Student: How does an antibody grip a site where charged side chains, many of them lysines and arginines, sit among exposed hydrophobic ones? The target is a plasmid stabilization protein from the Bacteroidota/Chlorobiota group.

Target: MKIQLTKTFIDRLNKLVDFIAEDKPTTARKFKVDILNRINKLNKMYYRNRKSIHFNDDNIRELIFKGFKIIYKVYLKEKKIVIFAILKYEENVS

Starting Fv: VH: QVQLQQSGAEVMKPGASVKISCKGTGYNFAIDSMEWVKQRPGHGLERIGEIEPFDGETNYNEKFRGKATFTADKSSKTAYMQLSSLTSEDSAVYYCARKSFDLEARDYWGQGTSVTVSS VL: DVLMTQTPLSLPVSLGDQASISCRSSQSLYDEYLGTFLEWYLQKPGQSPKLLIYKVSNRASGVPDRFSGSGSGTDFTLKISRVEAEDLGVYYCFQSTYKPYTFGGGTKLEIK

Predicted structure:
């Protein structure tokens, strides 16, 4: 499976990284690396994560990691995964 | 097919607010961003900003912060832009455009909504 | 902000001519990880803009192959190999590599 990161996802990720880096630049760098490393694991286990509550599409999944929700779409025919969003995950907030 | 249908022309007085709608059909409205673009007579195109309908995340060109406000309603497949405290500088044609997350480009545009601010 | 400068401002042509429109950015539009987000749009009189080219050189669906985009860094070009009457209007380049995303000033393609 090929993993494609969209500019929208990168922009959202960099905004989060920049916010953390205002106070703790080393922590911000580790956060970015940890997020990207976790995304690379989707190459093998991409349907283990839950369906997205934001979309009516079974191929759009949410990876929950470090208090964030990473949203991606699986394209089985093209053998690719497109990562297109990251946002704060709050389990008990509608 | 993908269609973006905008609300009709508006004639407004200075100091008023106006809300322009853009209904997107023929695609999954929640996935692609909706962008807003301004065109004054005799001027080029100017991007105002965008909204992502699935979670309501917005980004604005700083020039329009406080002037423009975006919202979206997934159930009605409609994006909105409100312009506040209207002046003659706000007289323009306003476009909505779909930013395809696949192409990462504005592949479909609404027909435009003319806003005229006059005393 | 990334300033986008288009030349020429007006391009008079005869039908069948080759046309070339330049777009220059105030800084490189190349992102080492994501590449370059440079688009071309045509706005015909009385109409909405229409996407021609995205990511420098990819033609949008339904765009004739007489349109081609090229360039890198700060210098980008749209070429029309044989101008037809339906190609007349204002051409805009647009960059979306760096916020705020910005349009060029436009190039009017018109008959001599």
């Amino acid at each position: 499976m090929k993993i494609q990161l969209t500019k929208t996802f990168i922009d959202r990720l960099n905004k989060l990284v920049d916010f953390i880096a205002e106070d703790k630049p080393t922590t911000a760098r580790k956060f970015k690396v940890d997020i990207l490393n976790r995304i690379n694991k989707l190459n093998k286990m991409y349907y283990r994560n839950r369906k997205s509550i934001h979309f009516n599409d079974d191929n759009i999944r949410e990876l929950i990691f470090k208090g964030f929700k990473i949203i991606y779409k699986v394209y089985l025919k093209e053998k690719k995964i497109v990562i297109f969003a990251i946002l704060k995950y709050e389990e008990n907030v509608s | 097919q993908v269609q973006l249908q905008q609300s009709g022309a508006e004639v407004m007085k200075p100091g008023a607010s106006v809300k322009i709608s853009c209904k997107g059909t023929g695609y999954n409205f929640a996935i692609d961003s909706m962008e807003w673009v301004k065109q004054r007579p005799g001027h080029g195109l100017e991007r105002i900003g965008e909204i992502e309908p699935f979670d309501g995340e917005t980004n604005y060109n700083e020039k329009f912060r406080g002037k423009a406000t975006f919202t979206a309603d997934k159930s009605s497949k409609t994006a909105y832009m409100q312009l506040s405290s209207l002046t003659s500088e706000d007289s323009a044609v306003y476009y909505c455009a779909r930013k395809s997350f696949d192409l990462e480009a504005r592949d479909y545009w609404g027909q435009g909504t003319s806003v005229t601010v006059s005393s | 902000d990334v300033l986008m400068t288009q030349t020429p401002l007006s391009l008079p042509v005869s039908l069948g001519d080759q046309a070339s429109i330049s777009c220059r950015s105030s800084q490189s539009l190349y992102d080492e990880y994501l590449g370059t987000f440079l688009e071309w749009y045509l706005q015909k009189p009385g109409q909405s803009p229409k996407l021609l080219i995205y990511k420098v050189s990819n033609r949008a669906s339904g765009v004739p192959d007489r349109f081609s985009g090229s360039g890198s860094g700060t210098d980008f070009t749209l070429k029309i190999s044989r101008v037809e009457a339906e190609d007349l209007g204002v051409y805009y380049c647009f960059q979306s590599t760096y916020k705020p995303y910005t349009f060029g000033g436009g190039t009017k393609l018109e008959i001599k």

Tutor: It has to pair charges and cover greasy patches at once. All structures and outcomes here are computed predictions about the interface, not measurements. H: and L: mark the antibody's heavy and light chains, each numbered sequentially; unprefixed residues are the target's.

Student: H:Glu52 and H:Asp55 form salt bridges with Arg12, and H:Glu57 rests against it. True or false: H:E52D, H:D55R and H:E57L would cost predicted binding.

Tutor: True, a great deal, and no reliable pose emerges. Putting an arginine where an acid paired with Arg12 plausibly causes repulsion, though the changes can't be separated.

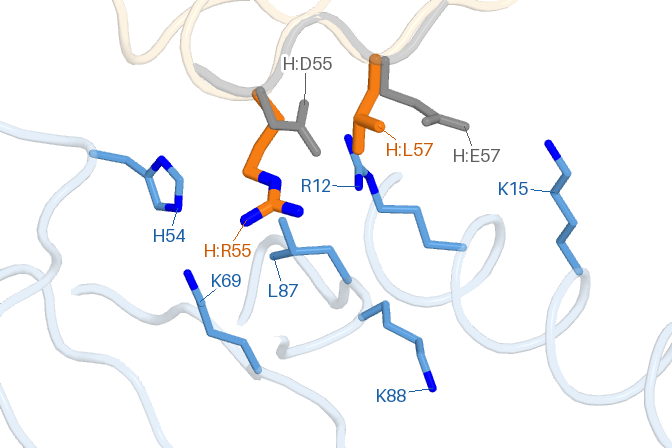
H:D55R and H:E57L overlaid on the earlier pose near Arg12 and Lys15, with old side chains gray, new ones orange and target residues blue. Dashes in these pictures mark polar contacts in a single prediction; some don't hold up in repeat predictions, and the text doesn't count them.

Student: H:Phe101, in CDR-H3, lies against Lys73, Tyr75, Val82 and Phe84. Which is predicted to bind more tightly, H:F101I or the starting design?

Tutor: The variant, by far, and it becomes the working design. Isoleucine keeps the Phe84 contact, and H:Glu104 gains a hydrogen bond to Gln4. Perhaps the more compact hydrophobe lets the loop settle against these strands.

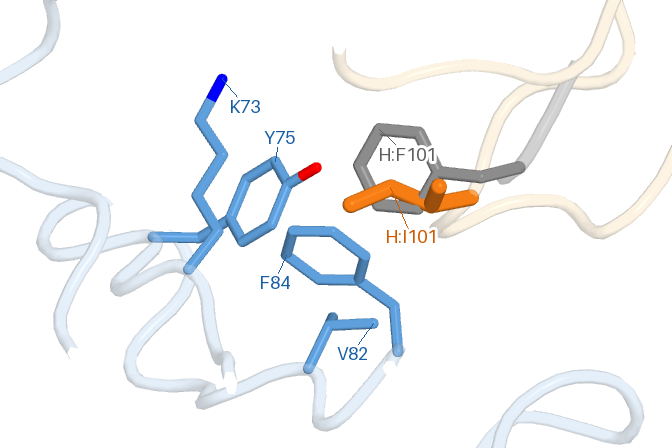
H:F101I beside Lys73, Tyr75, Val82 and Phe84.

Student: H:Phe54 covers Arg12, Phe55, Ala85 and Leu87. H:Asp102 touches Tyr75, pairs with Lys80 and bonds to Gln4 through its backbone. Is the predicted effect of H:F54E with H:D102N positive, negative or null?

Tutor: Strongly negative, with no trustworthy pose. I suspect the charge entering a largely hydrophobic patch, though H:D102N may contribute.

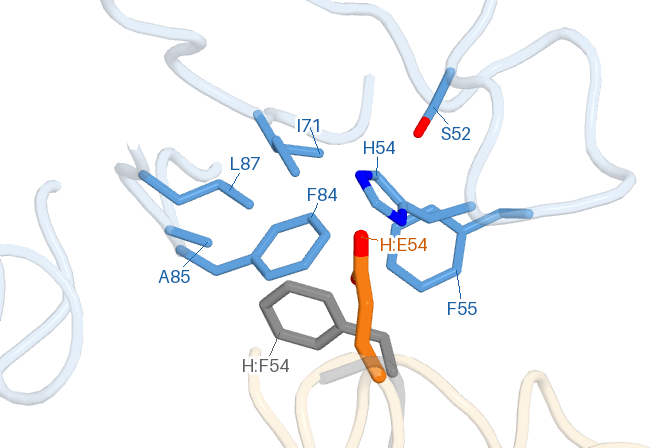
H:F54E overlaid on the earlier pose near Phe55, Ile71, Ala85 and Leu87.

Student: H:Glu57 now pairs with Arg12 and Lys15. H:Glu104 touches Thr6 and hydrogen-bonds to Gln4 and the Lys7 backbone. Do H:E57Q and H:E104T improve binding?

Tutor: No, predicted binding is much worse. H:Gln57 hydrogen-bonds to Arg12 but forms no salt bridge, and H:Thr104 merely leans on Lys7. The lost hydrogen bonds at H:104 could matter, as could the lost charges.

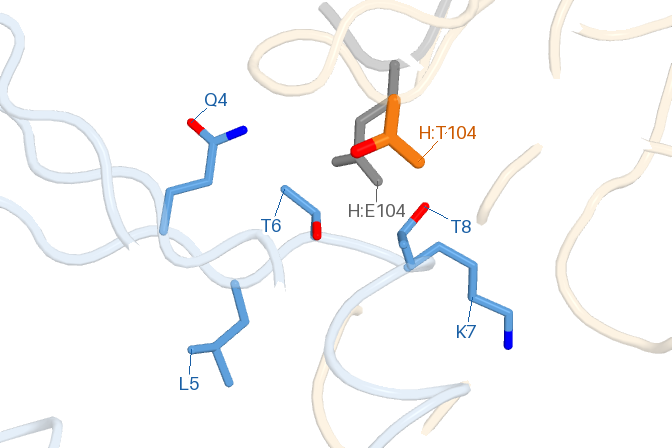
H:E104T beside Gln4, Thr6 and Lys7.

Student: H:Phe54 covers the Phe55 patch, and H:Ile101 meets Phe84. Which way would H:F54L with H:I101P move binding?

Tutor: Sharply downward, in the prediction. Leucine reaches Phe55 and Leu87 but loses Arg12 and Ala85, while proline only grazes the strands. Both sites seem underfilled.

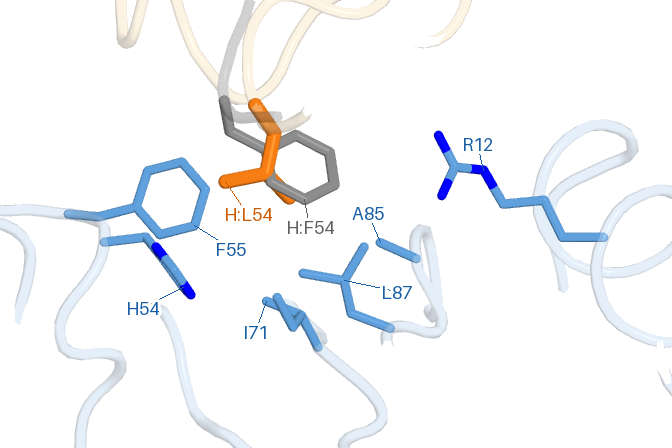
H:F54L beside Arg12, Phe55, Ala85 and Leu87.

Student: H:Glu52 pairs with Arg12, H:Glu57 with Arg12 and Lys15, and H:Asp102 with Lys80. Do H:E52N, H:E57Q and H:D102T make a weaker binder?

Tutor: Not weaker, just equivalent in the prediction, so the working design stays. Those salt bridges vanish, but H:Thr102 retains Gln4 and Tyr75, and the H:Ile101 backbone gains a bond to Gln4. These acids seem dispensable, which points to H:E104T in the earlier pair.

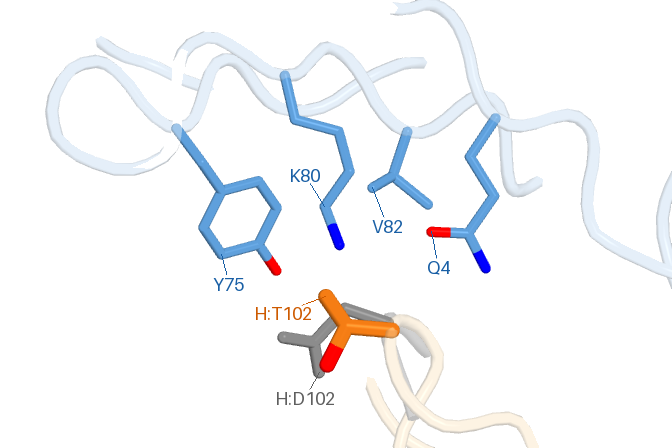
H:D102T beside Gln4, Tyr75 and Lys80.

Student: H:Ile31 touches Phe55 and Ile60, H:Phe54 covers its patch, and L:Phe37 lies along Lys7. True or false: H:I31V, H:F54L and L:F37L would lose binding.

Tutor: True, a large loss is predicted, without a dependable pose. Every change shrinks a hydrophobic contact. Each variant replacing H:Phe54 has fared badly, although it never changes alone.

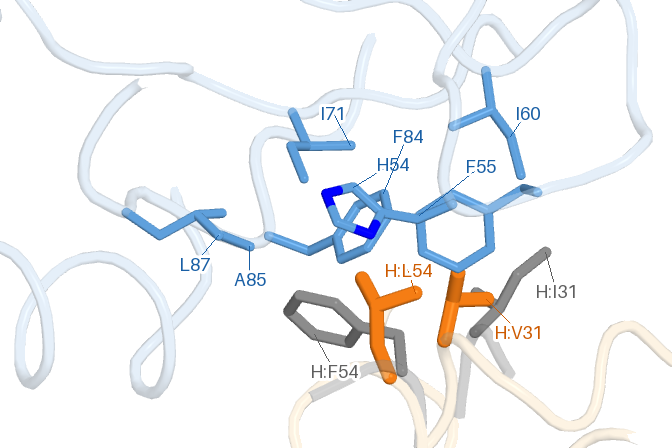
H:F54L and H:I31V overlaid on the earlier pose near Phe55, Ile60 and Leu87.

Student: H:Glu104 holds Gln4, Thr6 and the Lys7 backbone. Which binds more tightly, H:E104D or the working design?

Tutor: Neither; they are predicted to be about equal, and the glutamate stays. Aspartate loses Gln4 but keeps Thr6 and the Lys7 backbone bond. Threonine lost that bond, so it may be the one that matters.

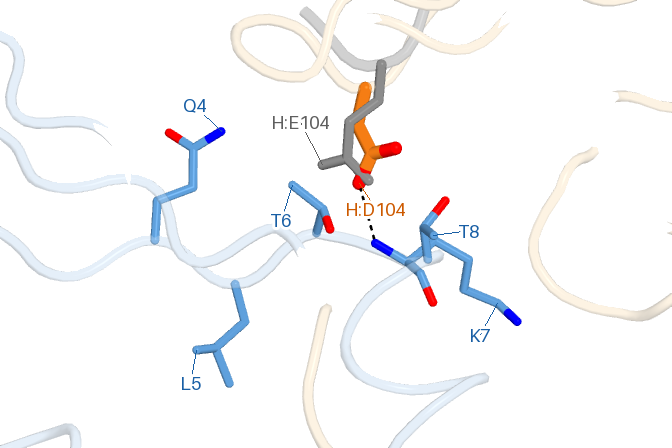
H:E104D beside Gln4, Thr6 and Lys7.

Student: H:Glu52 pairs with Arg12, L:Leu34 touches Lys7 and Ile10, and L:Tyr101 skims Lys7 and Asp11. What effect do H:E52D, L:L34R and L:Y101W have?

Tutor: A strongly negative one, as modelled. H:Asp52 keeps its salt bridge and L:Trp101 meets Lys7, but L:Lys99 loses its pairing with Asp11. L:Arg34 still touches Lys7 and Ile10, probably an uncomfortable place for positive charge.

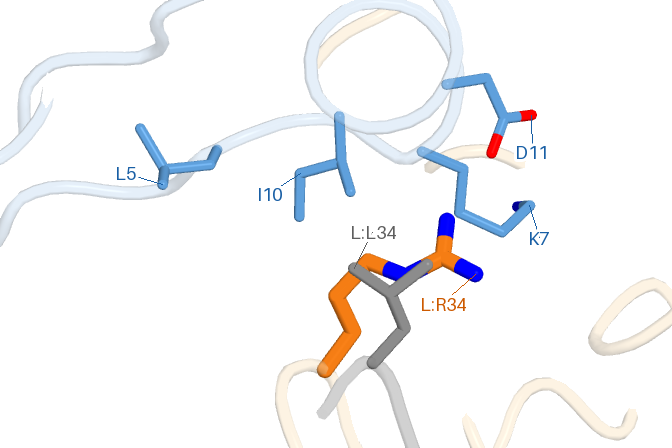
L:L34R beside Leu5, Lys7 and Ile10.

Student: H:Asn28 brushes the loop around Phe55 and Asp57, while H:Glu57 pairs with Arg12 and Lys15. Do H:N28D and H:E57G help?

Tutor: No, predicted binding is worse. H:Asp28 sits close to the target's Asp57, and H:Gly57 makes no lasting contact. Repulsion, lost coverage of Arg12, or both could explain it.

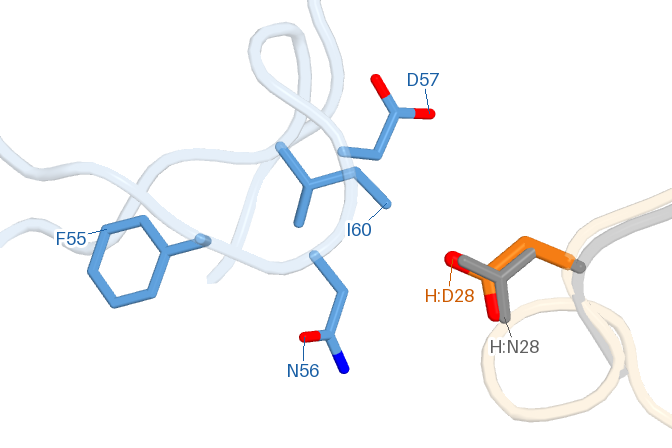
H:N28D beside Phe55, Asn56 and Asp57.

Student: H:Asp102 meets Gln4, Tyr75 and Lys80; L:Tyr101 skims Lys7 and Asp11. Where would H:D102F with L:Y101N move binding?

Tutor: Predicted binding stays put, and neither is kept. H:Phe102 retains the backbone bond and spreads over Tyr75, Glu78, Lys80 and Val82. L:Asn101 loses touch and H:Glu57 releases Lys15, so gains and losses may cancel.

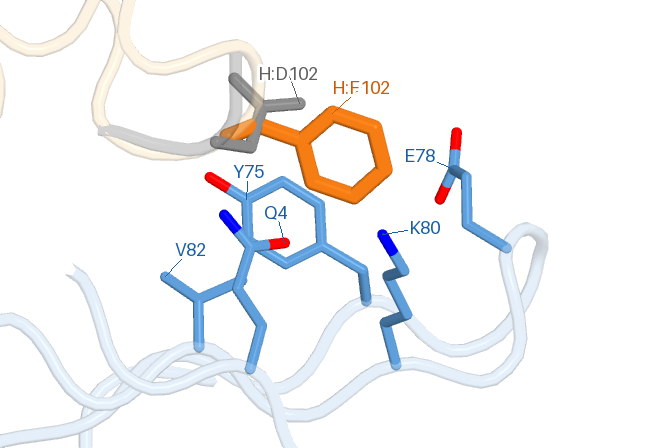
H:D102F beside Tyr75, Glu78, Lys80 and Val82.

Student: H:Asp102 still pairs with Lys80, and L:Thr97 grazes Lys7. Would H:D102S with L:T97S weaken binding?

Tutor: The prediction is about level, so the working design stands. H:Ser102 hydrogen-bonds to Lys80 and the L:Ser97 backbone to Lys7, while L:Lys99 releases Asp11. H:102 looks tolerant, perhaps because its Gln4 bond uses the backbone.

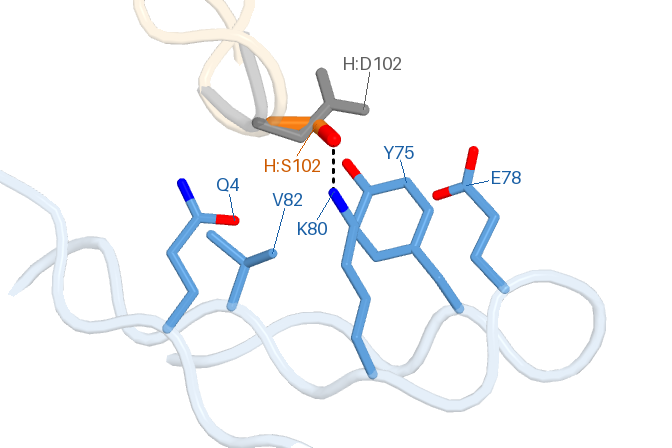
H:D102S beside Gln4, Tyr75 and Lys80.

Student: H:Ala30 touches Phe55, and L:Ser96 is only just in reach of Lys7. True or false: H:A30P with L:S96G would cost binding.

Tutor: False; predicted binding improves, and both are carried forward. The contacts stay the same and don't explain it. Proline and glycine alter backbone preferences, so loop shape might.

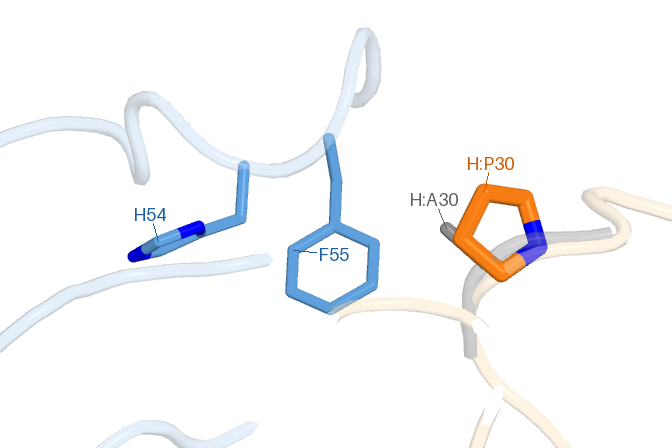
H:A30P beside His54 and Phe55.

Student: H:Ile31 touches Phe55 and Ile60, H:Asp102 meets Gln4 and Tyr75, and H:Glu104 holds Gln4, Thr6 and Lys7. How does a variant with H:I31L, H:D102L and H:E104D compare?

Tutor: It is predicted to bind more tightly and becomes the working design. H:Leu31 adds Phe84, H:Leu102 adds Glu78, H:Ile101 trades Lys73 for Tyr75, and H:Asp104 keeps the Lys7 bond. H:E104D alone was neutral, so the leucines' extra packing is the likelier source.

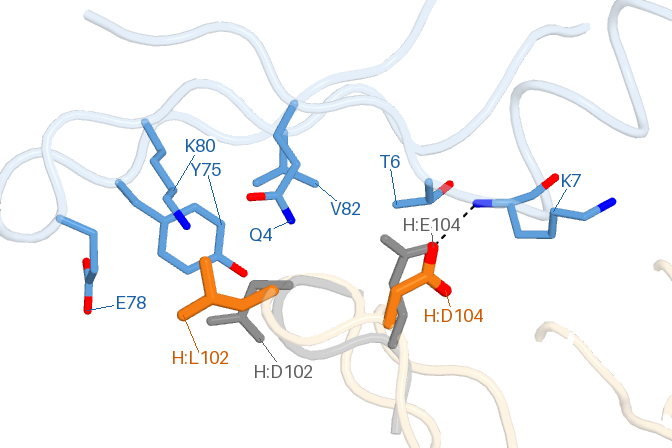
H:D102L and H:E104D beside Gln4, Lys7, Tyr75 and Glu78.

Student: H:Glu52 meets Thr8 and Arg12, H:Glu57 meets Arg12 and Lys15, and L:Tyr33 touches Lys32 and Leu36. What is the effect of H:E52D, H:E57W and L:Y33I?

Tutor: Positive in the prediction, and all are kept. H:Trp57 lies across Thr8, Asp11, Arg12 and Lys15, and the H:Thr58 backbone bonds to Lys15. H:Asp52 still pairs with Arg12, while L:Ile33 makes little contact. The broad ring covering that helix may outweigh H:Glu50 now sitting near the like-charged Asp11.

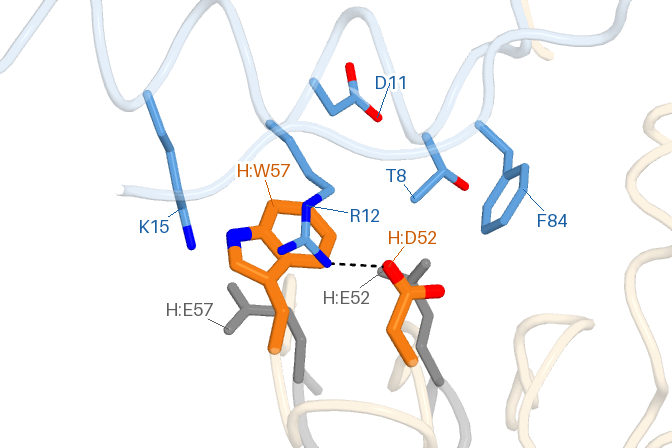
H:E57W and H:E52D beside Thr8, Asp11, Arg12 and Lys15.

Student: H:Ser33 grazes Thr8, H:Leu102 meets Gln4, Tyr75 and Glu78, and L:Gly96 skims Lys7. Do H:S33A, H:L102R and L:G96S improve binding?

Tutor: No, it is predicted to fall. H:Arg102 forms a salt bridge with Glu78, but H:Ile101 loses Tyr75 and H:Ala33 loses touch. An exposed ion pair may not repay lost packing, and restoring L:Ser96 could also hurt.

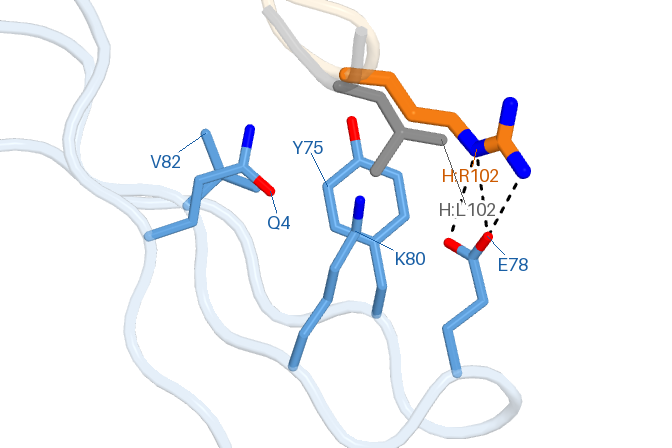
H:L102R beside Tyr75, Glu78 and Lys80.

Student: H:Trp57 spans the helix, H:Leu102 covers Tyr75 and Glu78, and L:Gly96 skims Lys7. Which direction for H:W57E, H:L102A and L:G96S?

Tutor: Downward, as computed. H:Glu57 touches only Arg12, the H:Thr58 bond disappears, H:Ala102 misses Glu78, and H:Ile101 again loses Tyr75. Less buried surface is a plausible cause, though L:Ser96 is shared with the previous variant.

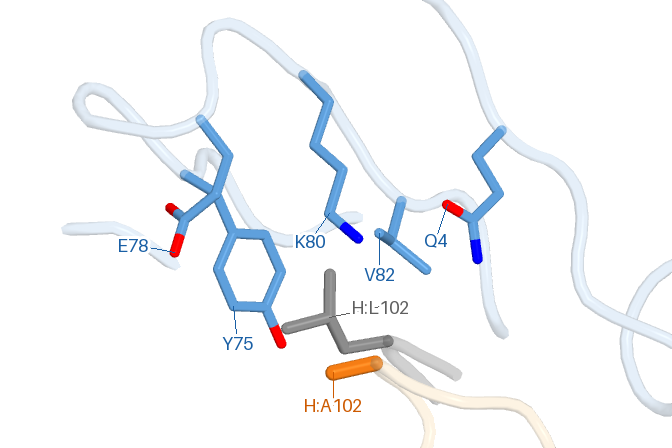
H:L102A beside Gln4, Tyr75 and Glu78.

Student: H:Trp57 covers Arg12 and Lys15, H:Ile101 meets Thr6, Tyr75, Val82 and Phe84, and H:Leu102 touches Tyr75 and Glu78. Do H:W57K, H:I101F and H:L102D make a weaker binder?

Tutor: Yes, far weaker in the prediction, with no convincing pose. Lysine would face a positively charged stretch of helix, and phenylalanine reverses a change that helped on its own.

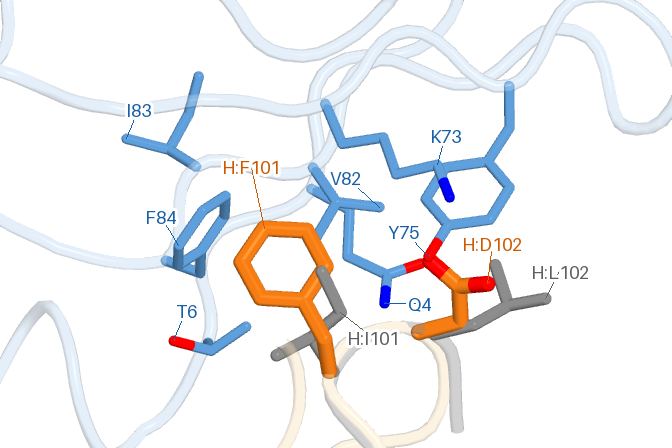
H:I101F and H:L102D overlaid on the earlier pose near Tyr75, Val82 and Phe84.

Student: Which design comes out best?

Tutor: The one carrying H:A30P, H:I31L, H:E52D, H:E57W, H:F101I, H:D102L, H:E104D, L:Y33I and L:S96G. It is predicted to bind far better than the start, with a confidently modelled interface.

Final Fv: VH: QVQLQQSGAEVMKPGASVKISCKGTGYNFPLDSMEWVKQRPGHGLERIGEIDPFDGWTNYNEKFRGKATFTADKSSKTAYMQLSSLTSEDSAVYYCARKSILLDARDYWGQGTSVTVSS VL: DVLMTQTPLSLPVSLGDQASISCRSSQSLYDEILGTFLEWYLQKPGQSPKLLIYKVSNRASGVPDRFSGSGSGTDFTLKISRVEAEDLGVYYCFQGTYKPYTFGGGTKLEIK

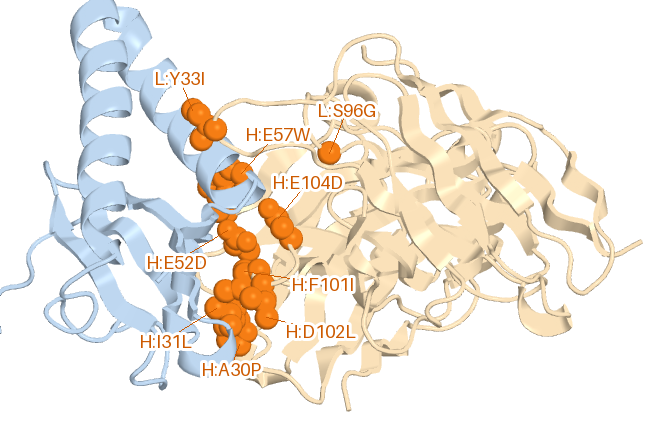
The final complex, target pale blue and binder pale orange, with side chains that differ from the start as orange spheres.

Student: What does this target want from a binder?

Tutor: The predictions favor well-fitted hydrophobic coverage with selected polar contacts. The clearest case is isoleucine rather than phenylalanine at H:101, against Val82 and Phe84. The rest comes mostly from combined changes: phenylalanine at H:54 and leucine at H:31 around Phe55, tryptophan at H:57 across the helix, and leucine at the fairly tolerant H:102. Proline at H:30 and glycine at L:96 are favored as a pair.

They also favor an acid at H:104 for the Lys7 backbone, and retain H:Asp55 at Arg12 and L:Leu34 and L:Phe37 along Lys7. They disfavor positive charges near Arg12, Lys15 or Lys7, an acid near Asp57, and shrinking or charging H:Phe54. An added salt bridge is no guarantee of better predicted binding.